User: What is the starting design, and how does it sit on its target?

Advisor: It is a nanobody against a carrier domain-containing protein from Actinomycetes, and it has no reliably predicted position there. All structures and binding outcomes here are computed, not measured.

Target: MTHPDPAPRPELVALVRQAWAEVLDTDEDAVPLETGFFEAGGNSMLLVLLGDVLGDTAGTPLDPVELFQHSTVRAQAGLLAEVEQGAQPHA

Starting nanobody: QVQLVESGGGPVEAGGSLRLSCAASGRTRRLLAMAWFRQAPGKEREFLSVLRWLIDTISIADSVKGRFTMSRDPAKITVYLQMNGLKPEDTAVYYCAARRRLTPGDGEDPDDYDDWGQGTQVTVSS

Structure prediction before any mutation:
Amino acid sequence: MTHPDPAPRPELVALVRQAWAEVLDTDEDAVPLETGFFEAGGNSMLLVLLGDVLGDTAGTPLDPVELFQHSTVRAQAGLLAEVEQGAQPHA
Amino acid sequence: QVQLVESGGGPVEAGGSLRLSCAASGRTRRLLAMAWFRQAPGKEREFLSVLRWLIDTISIADSVKGRFTMSRDPAKITVYLQMNGLKPEDTAVYYCAARRRLTPGDGEDPDDYDDWGQGTQVTVSS
């Protein structure tokens, strides 16, 4: 059985998880991989902050709308994979 | 900007061992990787090893696998390169490098690294 989409590489998942832990002021081990940011205790102000934190590492600003639409750690790692390839995220 | 200070280089006889250290300071928040490279006279910089900080994973170049090992001190942002069974062809300037940004590669390209130490000379005599 093959995964329908490739999973983001572990380093990207770890990077996003660390950013969530910082923004949510919690231990990295407590950050869920498949739960949405708002369900995990986030809000609109924290989402903007998350975008700033991830954008600093990615070397380019991340659109909060993209982070809202791709709301889990794993989905946001997918966004970073696209940035890593030099592509702009598609709307 | 991450400031990197290498130490532990010097002359050594063939078959001997050296342990290099690299201490990182300055803007080390969200450090992604630290790596060792070397450059022999007249040659391009050669990748030796990389530690991916967030996932605690080390990769070592095939050319030195079994002789060189990389490690870290989790209490300090410091990495080490243990070099055993040294040969005259290991003579080079050894560089520590650090990266805080994403790159698409596997961390073996020197151009992927933002900050570099000044290097430490290792000279292996026969």

Numbering runs sequentially along each chain. Every changed residue belongs to the nanobody, whose binding loops are CDR1, CDR2 and CDR3.

User: The first round puts alanine in place of Arg101 and asparagine in place of Leu102, both in CDR3. Is that an improvement?

Advisor: No, it's a predicted step backward. Neither version docks convincingly, so contacts can't explain why. The starting design stays.

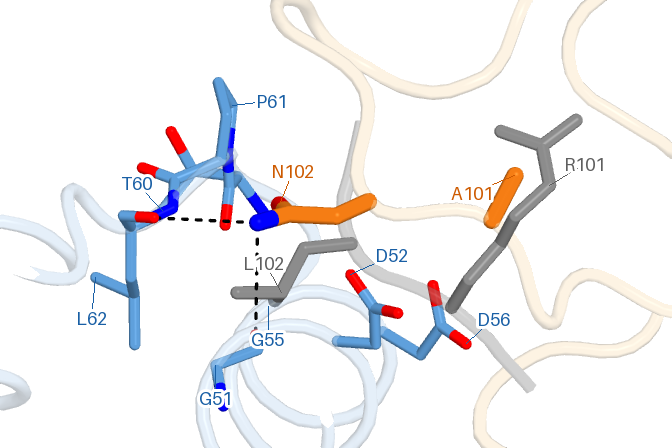
Ala101 and Asn102 overlaid near target Asp56 and Pro61, with old side chains gray, new ones orange and target residues blue. Each close-up shows one of several predicted models, with close polar atoms joined by dashes; the description keeps to bonds found in a majority of the models.

User: How do lysine in place of Arg29 (CDR1), threonine in place of Ile58 (CDR2) and glutamate in place of Asp112 (CDR3) affect binding?

Advisor: They boost predicted binding, and all carry forward. A credible pose appears, with positively charged Lys29 forming a salt bridge to target Glu22. The other two make no lasting target contact, though that doesn't prove lysine is responsible.

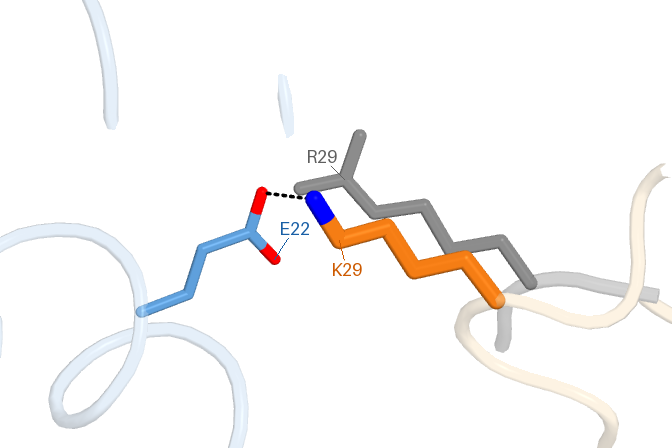
Lysine in place of Arg29, beside target Glu22.

User: What's your verdict on glutamine in place of Leu54 (CDR2), isoleucine in place of Leu102 and aspartate in place of Glu112?

Advisor: A hindrance, as modelled. In the best design so far, Leu54 rests on target Ala14 and Leu15, while Leu102 nestles against target Leu12 and Ala58 and makes a backbone hydrogen bond to target Thr57. The variant's pose is uncertain, and no single change can be blamed.

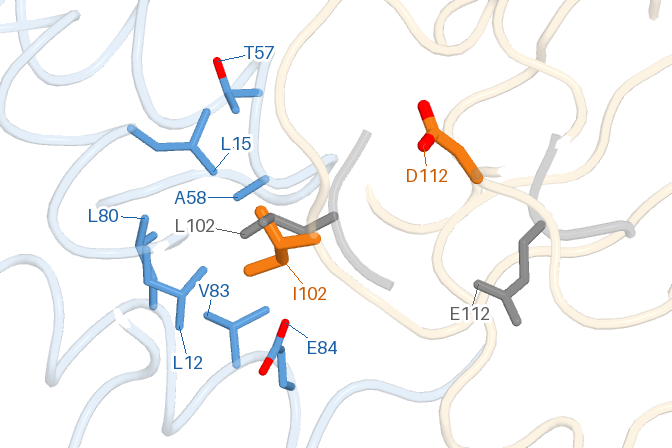
Ile102 and Asp112, with target Leu12, Thr57 and Ala58.

User: Does lysine in place of Arg30 (CDR1), with threonine in place of Ile55 (CDR2), beat the best design so far?

Advisor: No, it's a big predicted step backward, with no dependable pose. Arg30 pairs with target Glu22 and touches target Val53; Ile55 leans on target Pro10 and Glu11. Lysine keeps the charge but offers fewer hydrogen bonds, which may matter.

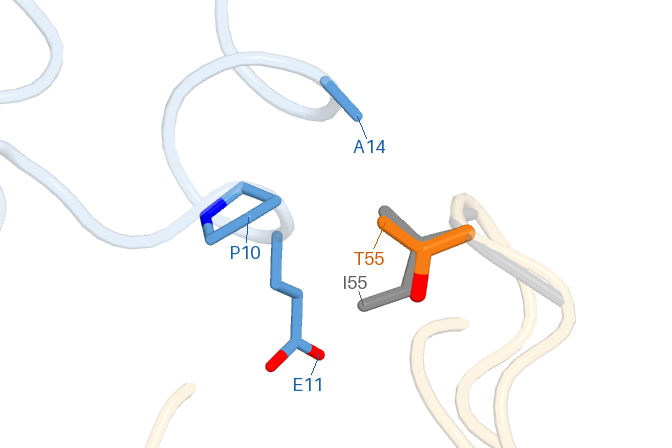
Thr55 superimposed on the earlier pose, near target Pro10 and Glu11.

User: What about asparagine in place of Arg30, serine in place of Arg100 (CDR3) and methionine in place of Leu102?

Advisor: They sharply erode predicted binding, and docking becomes unreliable. Neutral side chains can't make the salt bridges from Arg30 to target Glu22 and Arg100 to target Asp56. That is a plausible cause, although Leu102's packing is altered too.

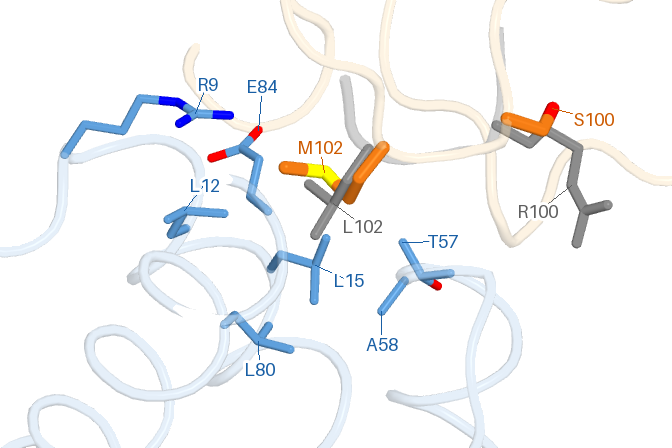
Met102 and Ser100 superimposed on the earlier pose, with target Leu12 and Thr57.

User: Do aspartate in place of Ile55, methionine in place of Arg100 and isoleucine in place of Thr103 (CDR3) help or hinder?

Advisor: They're a major hindrance in the prediction, leaving no settled pose. Arg100's bridge goes again, and aspartate could be repelled by target Glu11, where Ile55 packs. Thr103 only grazes target Arg9 and Glu84.

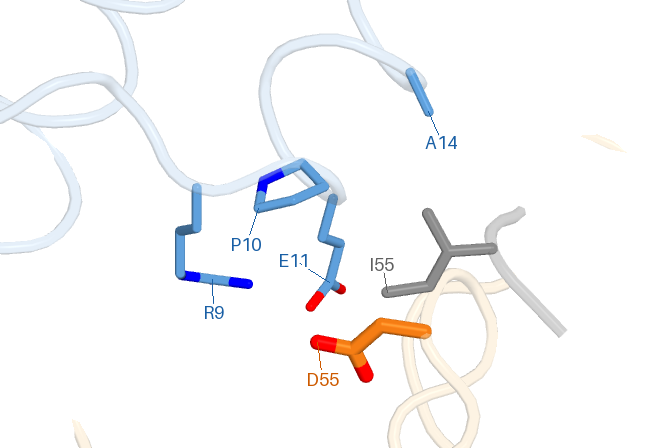
Aspartate in place of Ile55, near target Pro10 and Glu11.

User: Is it an improvement to put serine in place of Lys29, phenylalanine in place of Ile55 and phenylalanine in place of Pro104 (CDR3)?

Advisor: No, it's predicted to be on par, but in a different pose. Ser29 loses the bridge to target Glu22. Phe55 leaves target Pro10 and Glu11 for a patch including Leu12, Ala58 and Leu80, while position 104 moves from target Glu84 to Leu49 and Val53. New hydrophobic packing may offset the losses. The changes aren't kept.

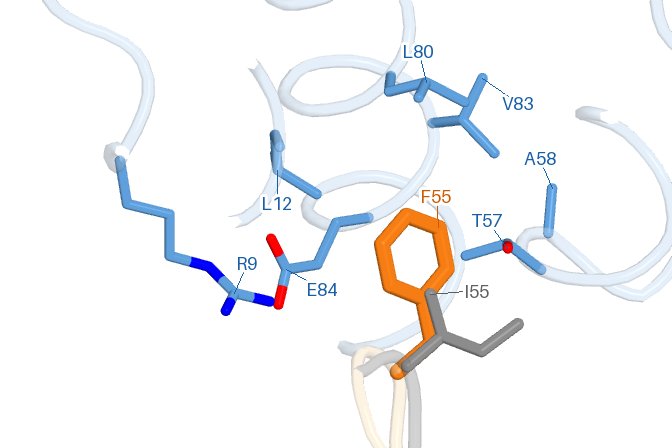
Phe55 overlaid with the old side chain, near target Leu12, Ala58 and Leu80.

User: In CDR1, what do glycine in place of Arg27 and histidine in place of Leu32 do?

Advisor: They greatly weaken predicted binding, and the pose becomes doubtful. Glycine can't replace Arg27's salt bridge to target Asp56. Histidine puts a polar ring where Leu32 meets target Leu15 and Thr57. Either could be responsible.

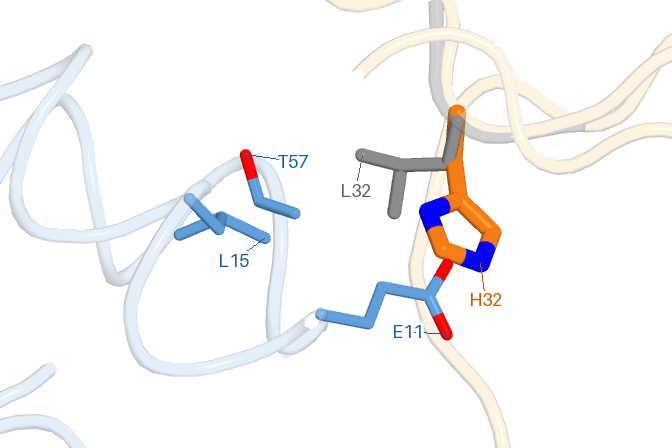
His32 superimposed on the earlier pose, near target Leu15 and Thr57.

User: How would you judge glutamine in place of Lys29, phenylalanine in place of Leu32 and proline in place of Leu102?

Advisor: A severe predicted hindrance, with no trustworthy placement. Glutamine lacks the charge to pair with target Glu22, phenylalanine may crowd target Leu15, and proline has no backbone NH, which could disrupt the hydrogen bond to target Thr57.

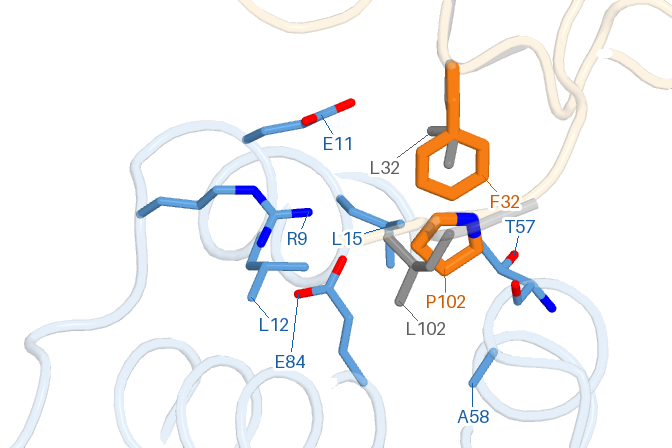
Pro102 and Phe32 superimposed on the earlier pose, with target Leu12, Leu15 and Thr57.

User: Does valine in place of Leu32, with glutamine in place of Leu54, improve matters?

Advisor: Yes, it's a large predicted improvement, and both carry forward. The smaller Val32 keeps target Leu15 but lets go of Thr57. Gln54 retains target Ala14 and Leu15, reaches Glu11, and hydrogen-bonds to Gln18, which leucine's side chain cannot do. Arg30 gains packing on target Leu15 and Ala19, though nanobody Arg52 comes near the like-charged target Arg9. Gln54 also appears in the weaker third-round variant, so its companions seem to matter.

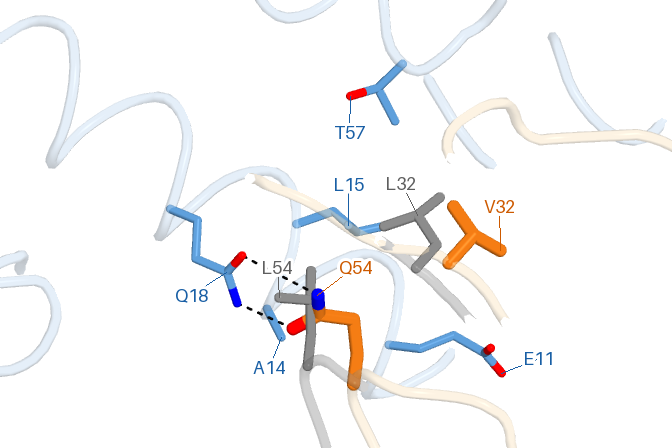
Gln54 and Val32, with target Ala14, Leu15 and Gln18.

User: How does binding respond to phenylalanine in place of Leu102 and tyrosine in place of Pro104?

Advisor: It drops steeply in the prediction. Phe102 keeps target Leu12 and the backbone bond to Thr57, but loses Leu80 and Glu84, which Leu102 now reaches. Tyr104 trades a faint touch on target Glu84 for one on Ala87. The ring at 102 may fit this patch poorly.

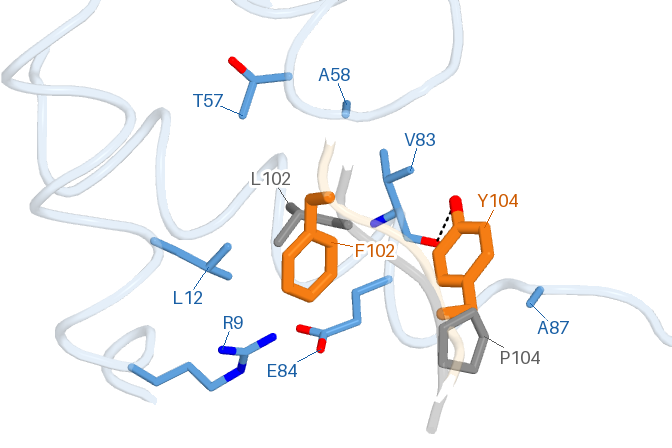
Phe102 and Tyr104, with target Leu12, Thr57, Glu84 and Ala87.

User: What's your call on lysine in place of both Arg27 and Arg30?

Advisor: A large hindrance, as computed, with no convincing pose despite unchanged charge. Arg27 bridges to target Asp56. Arg30 now bridges to target Glu22 and Asp56, hydrogen-bonds to Thr57, and packs against Leu15, Gln18, Ala19 and Val53. Arginine's broad, flat tip can engage several partners, which lysine probably can't match.

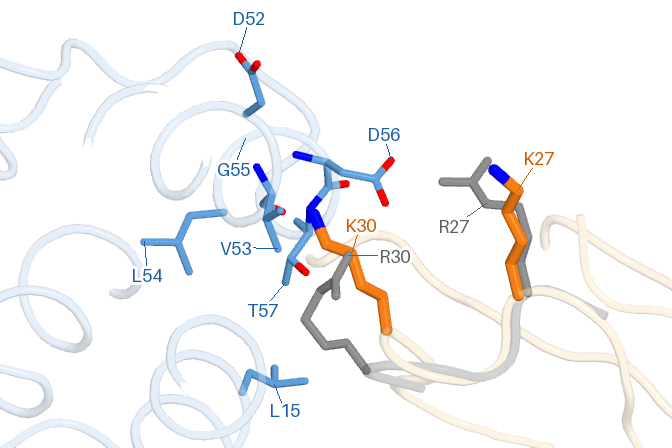
Lys27 and Lys30 superimposed on the earlier pose, with target Val53, Asp56 and Thr57.

User: Is CDR3 better with glutamine in place of Arg99, lysine in place of Arg101 and isoleucine in place of Leu102?

Advisor: Yes, it's a predicted improvement, and all three carry forward. Position 99 has no persistent contact either way. Lys101 settles on target Gly59, which arginine only brushes. Ile102 shifts its packing from target Thr57 to Ala58, keeping Leu12, Leu80, Glu84 and the backbone bond. Thr103 gains a backbone hydrogen bond to target Glu84, and Pro104 packs there too, suggesting a better-seated loop.

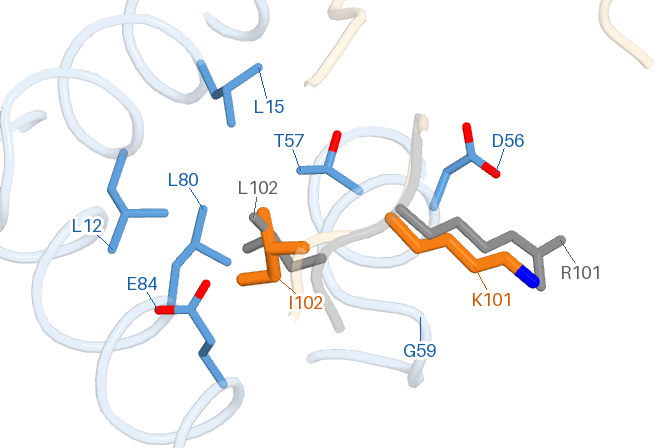
Ile102 and Lys101, with target Leu12, Gly59, Leu80 and Glu84.

User: What happens with glycine in place of Arg27, leucine in place of Ile55 and valine in place of Ile102?

Advisor: Predicted binding falls a long way, and the placement is unclear. Arg27's bridge to target Asp56 disappears, the side chain against target Glu11 changes shape, and valine may underfill the patch around target Leu12 and Leu80.

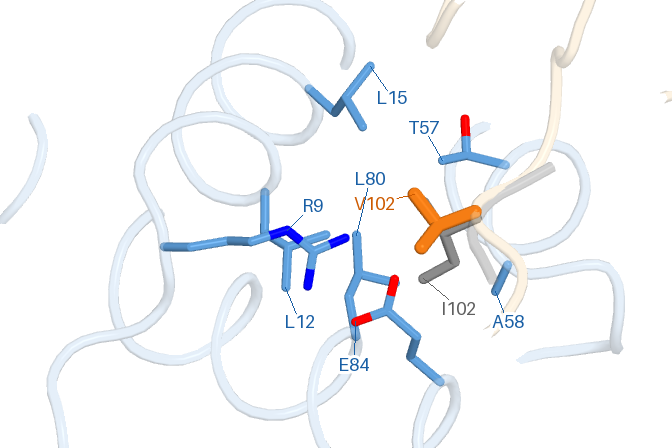
Val102 superimposed on the earlier pose, near target Leu12 and Leu80.

User: Are isoleucine in place of Val32, threonine in place of Lys101 and glutamine in place of Pro104 a help or a hindrance?

Advisor: Neither, really, in the model, so they aren't adopted. Ile32 packs more fully on target Leu15, but Thr101 only skims target Asp56 through Gly59. Position 104 moves from target Glu84 to Gln85, and Thr103 loses its hydrogen bond. Gains and losses may cancel.

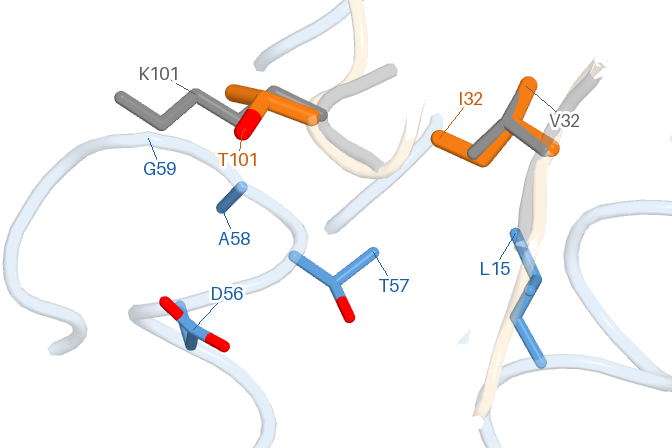
Thr101 and Ile32, with target Leu15, Asp56 and Gly59.

User: Do arginine in place of Lys29, phenylalanine in place of Lys101 and leucine in place of Ile102 make a better design?

Advisor: No, it's a big predicted step backward. Arg29 bridges to target Glu22, which Lys29 by now hardly reaches. But Phe101 moves from target Gly59 onto Asp56, and Arg100 loses its bridge there while Arg30 gains one. Leu102 trades target Ala58 and Glu84 for Leu15 and Thr57, and Gln54 leaves target Glu11. An added salt bridge apparently can't make up for the wider rearrangement.

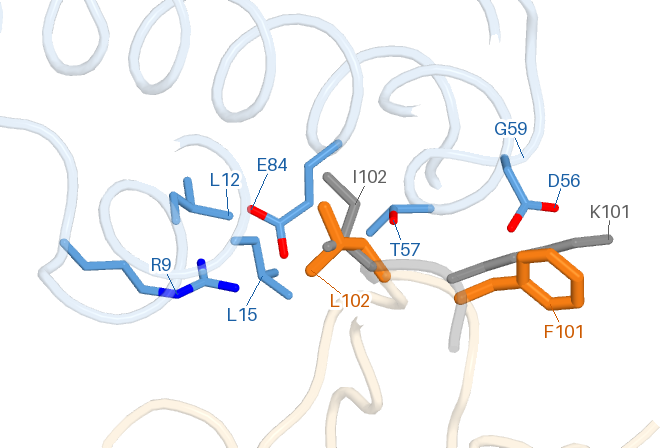
Leu102 and Phe101, with target Leu12, Leu15, Asp56 and Thr57.

User: Which design is best overall?

Advisor: The one from round thirteen, with a confidently modelled interface and far better predicted binding than the start. It carries Lys29, Val32, Gln54, Thr58, Gln99, Lys101, Ile102 and Glu112.

Final nanobody: QVQLVESGGGPVEAGGSLRLSCAASGRTKRLVAMAWFRQAPGKEREFLSVLRWQIDTTSIADSVKGRFTMSRDPAKITVYLQMNGLKPEDTAVYYCAAQRKITPGDGEDPDEYDDWGQGTQVTVSS

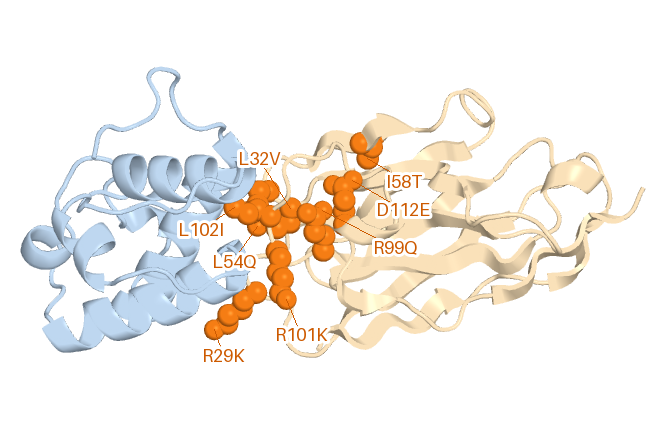
The final complex, target pale blue and nanobody pale orange, with side chains differing from the start as orange spheres.

User: What does this target want from a binder?

Advisor: The predictions favor arginines facing its acidic residues: nanobody 27 and 100 at target Asp56, 30 at target Glu22, and 52 at target Glu11. They also favor a medium aliphatic side chain at 102, isoleucine in the best design, lying on target Leu12, Ala58 and Leu80 while its backbone bonds to Thr57. Gln54 bonds to target Gln18, valine or isoleucine at 32 suits target Leu15, and Ile55 rests on target Glu11. Lys101 sits on target Gly59, and Thr103 and Pro104 hold target Glu84.

They disfavor replacing Arg27, Arg30 or Arg100, rings at 32 or 102, and small polar residues at 55. Every change came with others, so these preferences are inferred from combinations.